Nanobody design against a KaiB domain protein

The target is a KaiB domain protein from Desulfobacterales, possibly one domain of a longer chain. Its site comprises one face of a helix, the neighboring strand and nearby loops. All effects on binding are inferred from computed models of the complex, so neither structures nor outcomes are measured.

Target sequence: MERYIFNLFIAGQDKVNKIAIKSLTSICEKYLKNNYELNIIDIEEHPEIADKKKIIAIPTLIKELPDPVQKIIGDLSDIKNLEIELGLENL

Starting nanobody: QVQLQESGGGLVQPGGSLRLSCAASGFSFSFLVMGWFRQAPGKEREFVAASISVIGRTNYADSVKGRFTISTDNAKNTVYLQMNSLNSGDTAVYYCAAARNVGPRRFQPSGYDYWGQGTQVTVSS

The predicted pose of the binder on its target:
Amino acid sequence: MERYIFNLFIAGQDKVNKIAIKSLTSICEKYLKNNYELNIIDIEEHPEIADKKKIIAIPTLIKELPDPVQKIIGDLSDIKNLEIELGLENL
Amino acid sequence: QVQLQESGGGLVQPGGSLRLSCAASGFSFSFLVMGWFRQAPGKEREFVAASISVIGRTNYADSVKGRFTISTDNAKNTVYLQMNSLNSGDTAVYYCAAARNVGPRRFQPSGYDYWGQGTQVTVSS
Repeated sequence: MERYIFNLFIAGQDKVNKIAIKSLTSICEKYLKNNYELNIIDIEEHPEIADKKKIIAIPTLIKELPDPVQKIIGDLSDIKNLEIELGLENL
Repeated sequence: QVQLQESGGGLVQPGGSLRLSCAASGFSFSFLVMGWFRQAPGKEREFVAASISVIGRTNYADSVKGRFTISTDNAKNTVYLQMNSLNSGDTAVYYCAAARNVGPRRFQPSGYDYWGQGTQVTVSS
């Protein structure tokens, strides 16, 4: 299984960001076990990273690996849709 | 500015119990992973337990499974390690650690960004 690298960009601890973190973490642990790294980047703490990555909406998920790079913006609370968009439903 | 402070170490007899606490401060967002590691004299720092608090996932080293329990109190920004049925092999300095990432590196020290100063646990023979 290829290694997955995710960067999840959030701003603070509001309900939408907490749901996104929970949903993505649950998916990674369910489908990827030991084949992933999930990094949480709070743009309020790291505004320079948000500028470099051109993050204009929160939450934003970037799957850096495996290729191709994917960027998913907006509502990450729908676990089934996220599984489909990431191509994980057949693993 | 992030600080982790362990407490609760001490001297205990074999078969006894201790509860370690680790208070976290200096951040505006809860860590995703909290871990406990330990280091006996002359040995490398080794994994004890980890918690992915947002999903309630816990992991334990085989040597402590069934005897130790990691838990969290999010209201106090504190993680605990309940240690039961202690034996001389548990004597070590115990370290609390925290990370903003989740993944298999939570089983290794390299997966953690912040560390406490350690608290000594000594199980008398």

Numbering is sequential along each chain, not by an antibody scheme. Initially, the binder's CDR1 touches target Gln13, Ile21 and Ile40, CDR2 lies against the helix from Lys22 to Glu29, and CDR3 follows the strand from Tyr36 to Ile40. Every edit is to the binder, and each step is compared with the current lead, beginning with this starting design.

The first step changes leucine 32 to glycine in CDR1 and glycine 103 to asparagine in CDR3. The calculation strongly disfavors the pair and yields no reliable complex. Leu32 covers target Ile21 and Ile40, while Gly103 just grazes target Tyr36 and Glu37. Lost packing or a crowded strand could be responsible, and neither edit is kept.

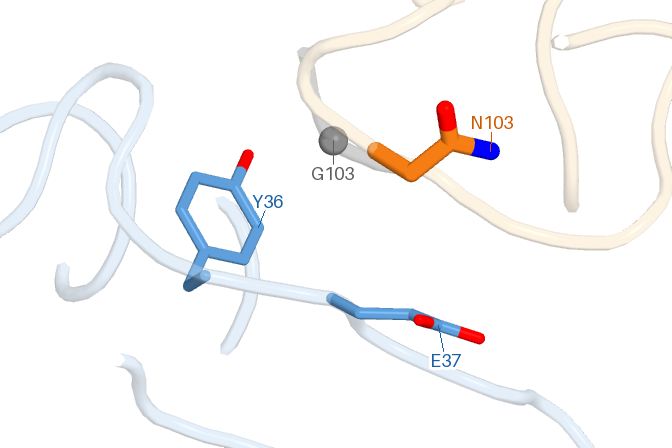
Glycine 103 to asparagine beside target Tyr36 and Glu37, with the old side chain gray, the new one orange and target residues blue. The close-ups each come from a single predicted structure, whose polar contacts are dashed; the discussion ignores those that don't recur across predictions.

In CDR2, isoleucine 55 to serine comes with arginine 57 to tyrosine. The predicted effect is negative, so both are dropped. Ile55 spans target Thr25, Ser26 and Glu29, whereas serine reaches only Thr25. Tyr57 rests against Glu29 but cannot replace arginine's salt bridge, and binder Val54 also loses Thr25. Either edit may loosen the hold on the helix.

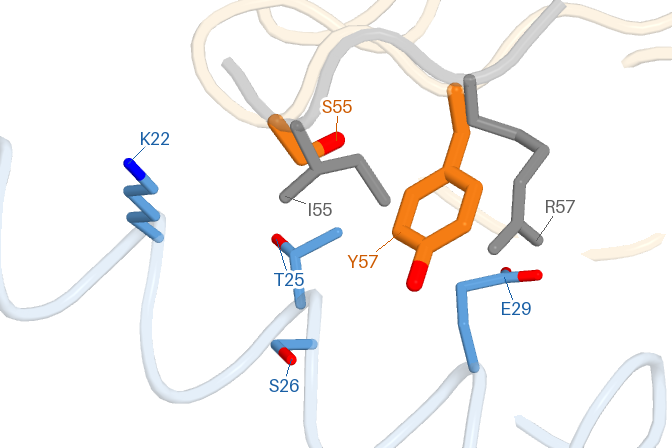
Isoleucine 55 to serine and arginine 57 to tyrosine, with target Lys22, Thr25, Ser26 and Glu29.

Arginine 106 to tyrosine, alone in CDR3, is computed to be highly unfavorable and is discarded. Arg106 forms a salt bridge with target Glu29, and with tyrosine the binder finds no dependable placement. The missing charge, the rigid ring or both may matter.

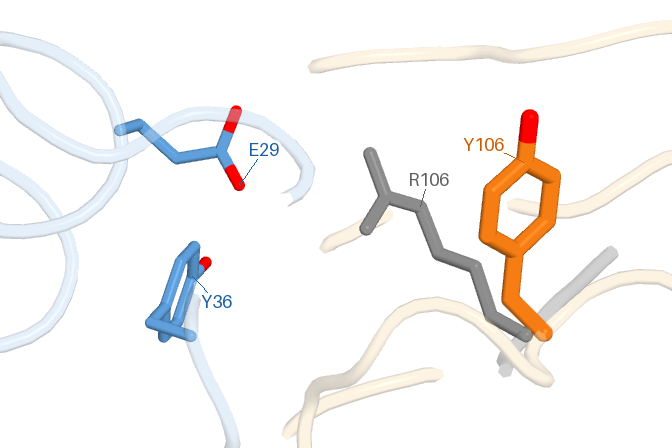
Arginine 106 to tyrosine near target Glu29 and Tyr36.

With arginine 100 to leucine and proline 104 to serine, predicted affinity increases, and this design becomes the current lead. Leu100 gives up arginine's salt bridge to target Glu45 and its backbone hydrogen bond with Ile40. Where proline only leans on target Asn34, Ser104 also hydrogen-bonds to Asn34, Tyr36 and Glu37. Binder Asn101 gains a bond to the target Ile40 backbone, and Val102 shifts its packing from Tyr36 to Thr25 and Leu38. Serine's hydroxyl and backbone NH, both absent in proline, plausibly suit the strand edge, though the edits cannot be credited separately.

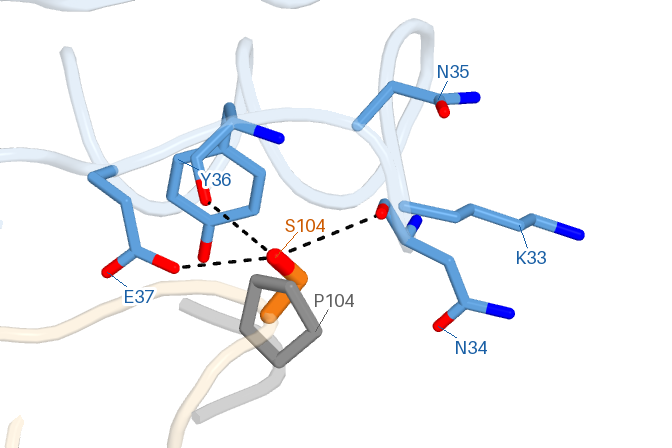
Proline 104 to serine along target Lys33 through Glu37.

Serine 30 to arginine in CDR1, together with serine 53 to leucine in CDR2, is favored by the calculation, and both join the current lead. Neither serine has a lasting target contact, nor does Leu53. Arg30 just reaches the target's acidic Asp42 and Glu45, suggesting a charge attraction, but such marginal contact leaves the gain largely unexplained.

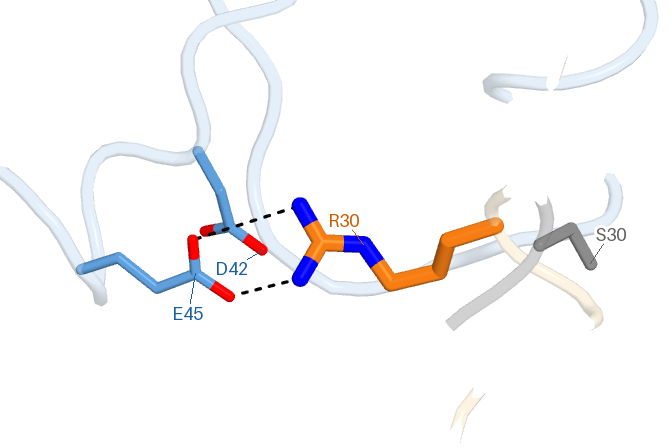
Serine 30 to arginine near target Asp42 and Glu45.

The next step changes phenylalanine 29 to tyrosine and valine 102 to histidine. Predicted affinity decreases sharply, and neither is retained. Binder position 29 stays off the target with either ring. His102 keeps valine's contacts with target Thr25 and Leu38 and adds hydrogen bonds to Thr25 and Tyr36. These contacts do not explain the loss, although burying a larger polar ring between helix and strand may be costly.

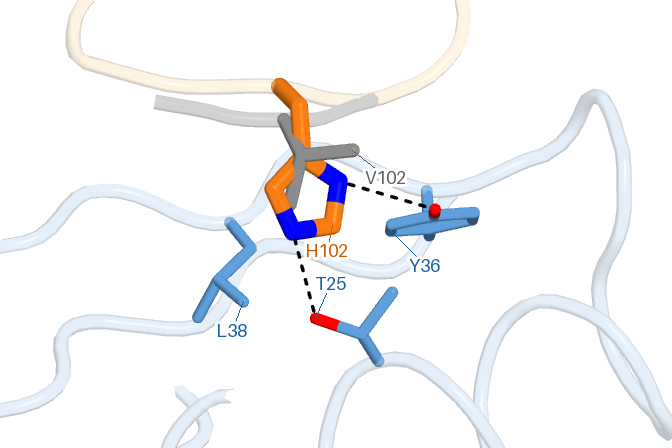
Valine 102 to histidine among target Thr25, Tyr36 and Leu38.

For leucine 100 to phenylalanine, the predicted effect is negative, and leucine stays. Both side chains merely brush target Ile40. However, binder Leu32 loses target Ile21, and Asn101 loses Asn39 and its bond to the Ile40 backbone. The ring may disturb neighboring residues without offering anything itself.

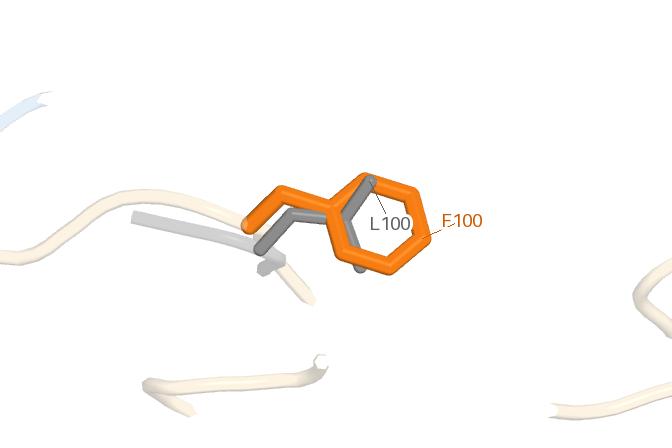
Leucine 100 to phenylalanine, with no target residue near enough to draw.

Asparagine 101 to aspartate, paired with phenylalanine 107 to tyrosine, is computed to be about neutral and is not adopted. Asp101 preserves asparagine's contacts with target Asn39 and the Ile40 backbone. Tyr107 turns a glancing contact with target Asn34 into a hydrogen bond, with no net predicted benefit for the pair.

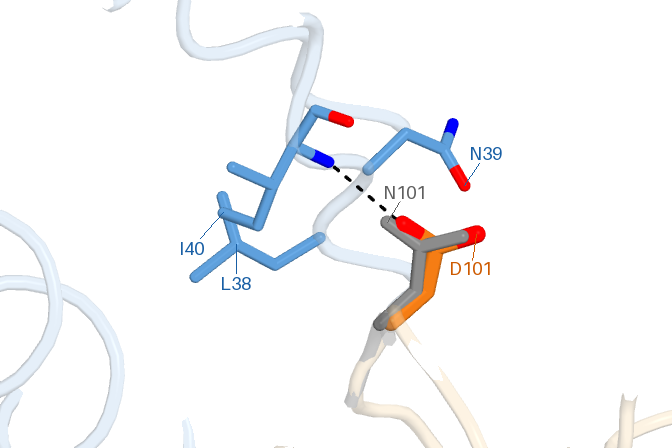
Asparagine 101 to aspartate beside target Leu38, Asn39 and Ile40.

Glutamine 108 to arginine leaves predicted affinity essentially unchanged, so glutamine remains. Neither side chain holds a contact with the target, and the added charge appears to have no partner.

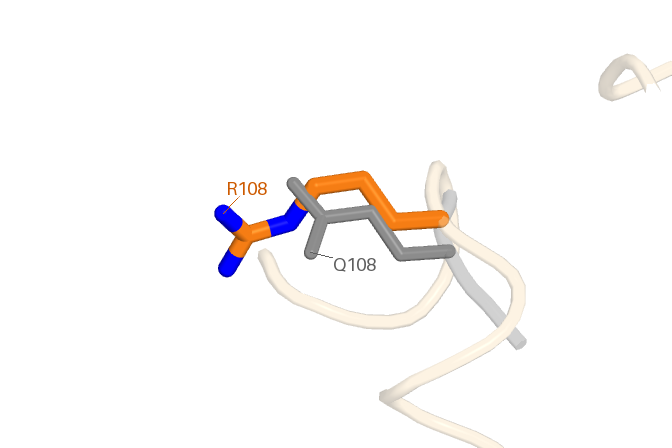
Glutamine 108 to arginine, with no target residue within drawing range.

Combining leucine 32 to alanine with serine 104 to isoleucine is strongly disfavored by the calculation, and the pair is set aside. Ala32 reaches neither target Ile21 nor Ile40. Ile104 still touches target Asn34 but loses serine's hydrogen bonds, and binder Asn101 releases the Ile40 backbone. New CDR1 packing on target Ile10 and Gln13 apparently cannot compensate.

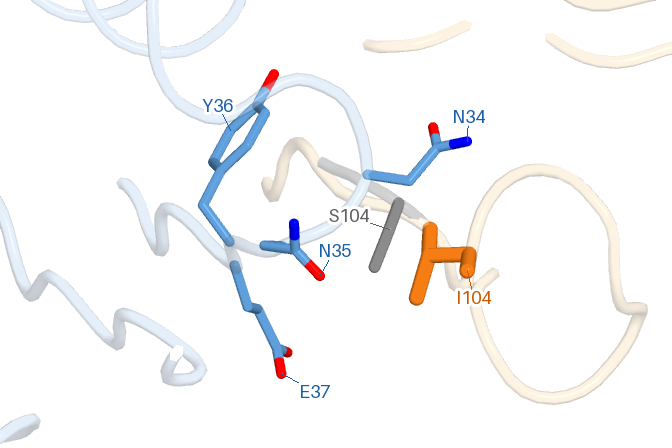
Serine 104 to isoleucine along target Asn34 through Glu37.

Arginine 106 to tyrosine returns, now on the current lead. Its predicted effect is strongly negative, and it is dropped. The salt bridge to target Glu29 is removed and the complex is again uncertain, despite the edits adopted since the earlier attempt.

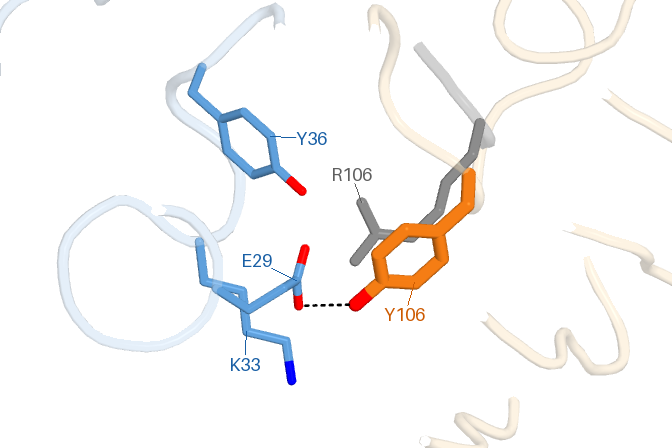
Arginine 106 to tyrosine with target Glu29, Lys33 and Tyr36.

With arginine 106 to glycine, predicted affinity decreases steeply, and arginine stays. The bridge to target Glu29 is gone and no credible binding arrangement emerges. Bulk alone therefore seems not to explain the tyrosine results, although glycine may also make the loop too flexible.

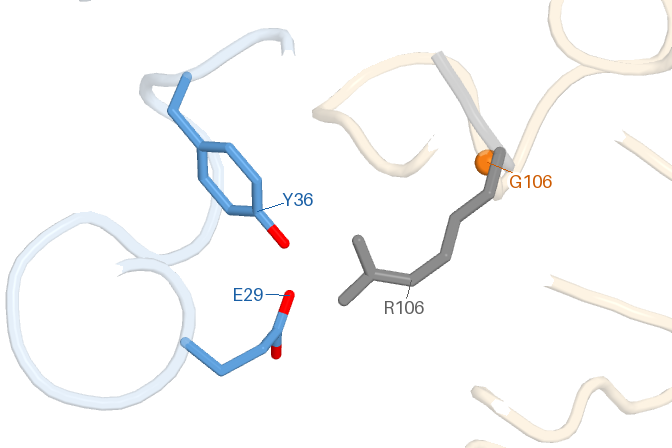
Arginine 106 to glycine near target Glu29 and Tyr36.

Phenylalanine 29 to tryptophan plus arginine 106 to asparagine is neither favored nor disfavored by the calculation, and the current lead stands. Asn106 loses target Glu29, while Trp29 packs against target Gly12, Gln13 and Lys18, where phenylalanine has no stable contact. The larger ring may offset the lost bridge, or asparagine may suit the loop better than tyrosine or glycine. The bridge is thus not indispensable in every setting.

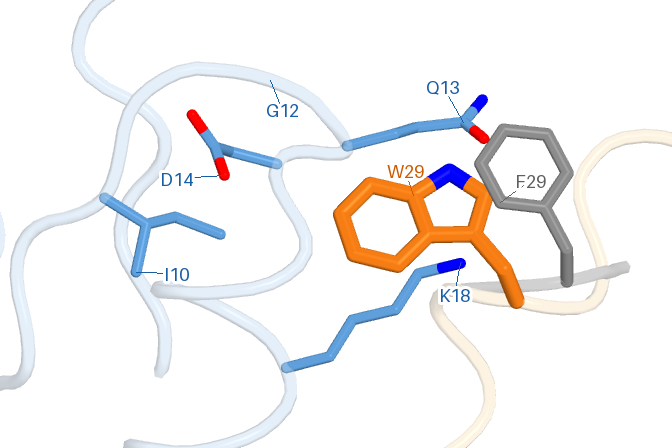
Phenylalanine 29 to tryptophan among target Ile10, Gly12, Gln13, Asp14 and Lys18.

Leucine 32 to alanine with serine 104 to aspartate is computed to be very unfavorable, and neither is carried forward. Ala32 again leaves target Ile21 and Ile40 untouched. Asp104 gains a salt bridge to target Arg3 and keeps the backbone bond with Tyr36, but loses the bonds to Asn34 and Glu37, whose negative charge may repel it. Binder Arg30 also approaches the like-charged target Lys18. Since Ala32 accompanies both replacements of Ser104, their separate costs are unknown.

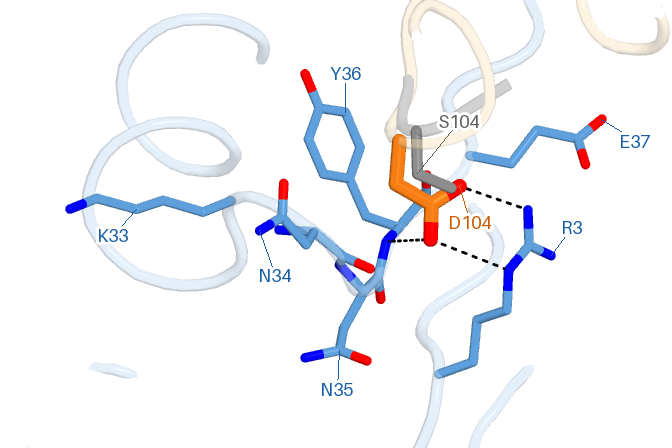
Serine 104 to aspartate with target Arg3 and Lys33 through Glu37.

Next come leucine 100 to alanine and glycine 103 to isoleucine. The predicted effect is severely negative, so both are discarded. The original residues only skim the target strand, yet the variant has no trustworthy placement. As with asparagine earlier, a side chain at binder position 103 may crowd target Tyr36 and Glu37 or distort the loop, though neither is tested alone.

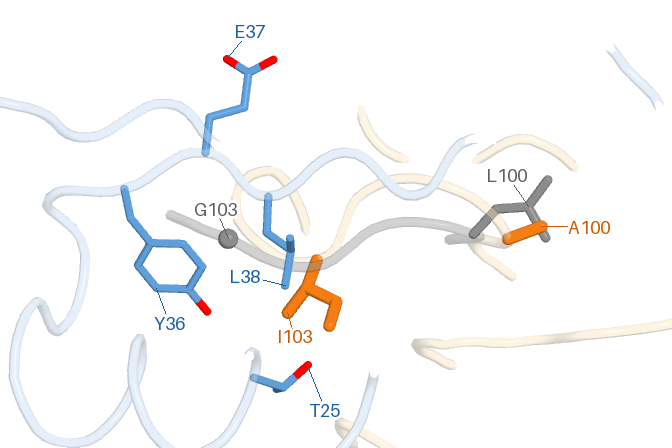
Glycine 103 to isoleucine and leucine 100 to alanine, with target Thr25, Tyr36, Glu37 and Leu38.

Isoleucine 55 to threonine is disfavored by the calculation and is not kept. Like serine before it, threonine retains target Thr25 but loses Glu29. This single edit suggests that spanning the helix turn takes a longer, more hydrophobic side chain.

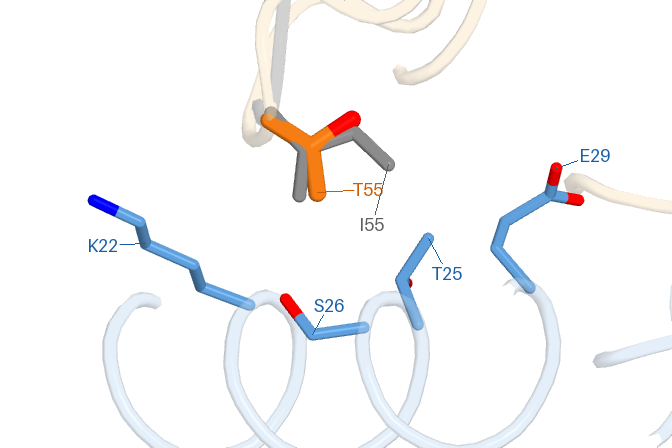
Isoleucine 55 to threonine against target Lys22, Thr25, Ser26 and Glu29.

When phenylalanine 29 to leucine accompanies arginine 106 to tyrosine, predicted affinity decreases greatly, and both are left out. Binder Phe29 has no persistent contact to lose, but Arg106 has its bridge to target Glu29. The complex is unresolved, as with Tyr106 alone, which probably accounts for the result.

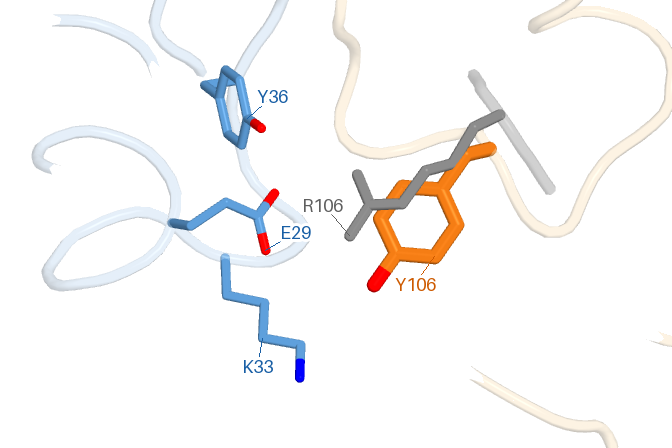
Arginine 106 to tyrosine beside target Glu29, Lys33 and Tyr36.

Leucine 32 to glutamine is computed to be favorable and enters the current lead. Gln32 keeps target Ile40 but lets go of Ile21, and binder Arg57 loses some packing against target Glu29. Meanwhile, binder Arg30 gains a salt bridge to target Asp42. Glutamine may preserve reach that glycine and alanine lack while letting CDR1 settle toward the acidic patch.

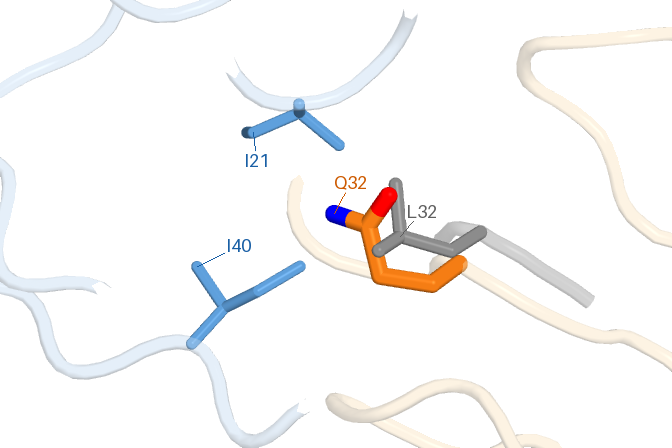
Leucine 32 to glutamine near target Ile21 and Ile40.

Phenylalanine 29 to serine with alanine 99 to proline has a strongly negative predicted effect, and neither is adopted. Ser29 touches target Gln13, as Phe29 now does, and binder position 99 stays clear of the target. Elsewhere, binder Arg30 loses its bridge to target Asp42 and Val102 loses Thr25. Proline may reshape the base of CDR3, or the missing ring may unsettle CDR1.

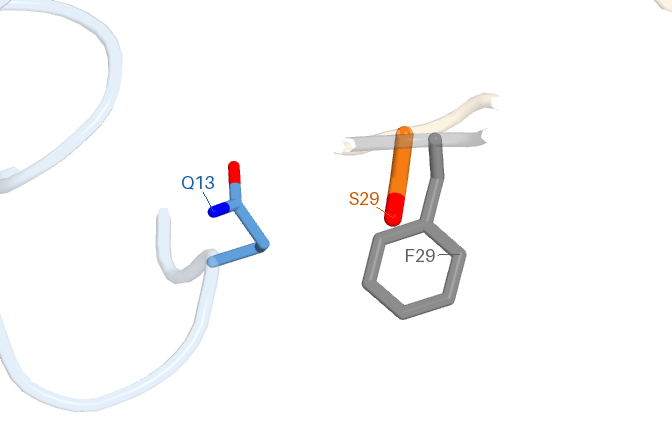
Phenylalanine 29 to serine beside target Gln13.

The best design overall carries serine 30 to arginine, leucine 32 to glutamine, serine 53 to leucine, arginine 100 to leucine and proline 104 to serine. The calculation strongly favors it over the start and models its interface with confidence.

Final nanobody: QVQLQESGGGLVQPGGSLRLSCAASGFSFRFQVMGWFRQAPGKEREFVAASILVIGRTNYADSVKGRFTISTDNAKNTVYLQMNSLNSGDTAVYYCAAALNVGSRRFQPSGYDYWGQGTQVTVSS

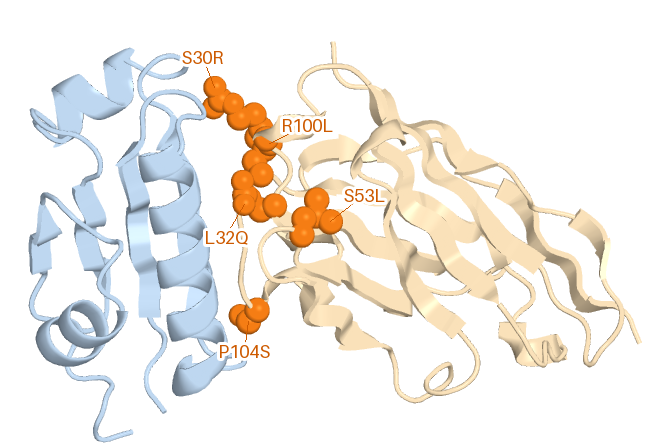
The final complex, with the target pale blue, the binder pale orange and side chains that differ from the start as orange spheres.

Against this target, the predictions favor a CDR3 that hydrogen-bonds along the strand from Tyr36 to Ile40. On the binder, that means asparagine or perhaps aspartate at 101, a compact valine at 102, glycine at 103 and serine at 104, though these preferences come from paired edits. On the helix, they favor hydrophobic cover from binder Val54 and Ile55, with Arg57 and Arg106 meeting target Glu29. In CDR1, they favor Arg30 facing target Asp42 and Glu45, and glutamine at 32 against target Ile40. The clearest things to avoid, by the calculation, are tyrosine or glycine at binder position 106, phenylalanine at 100 and a small polar residue at 55. Paired edits also caution against very small residues at 32, proline at 99, histidine at 102 and any side chain at 103.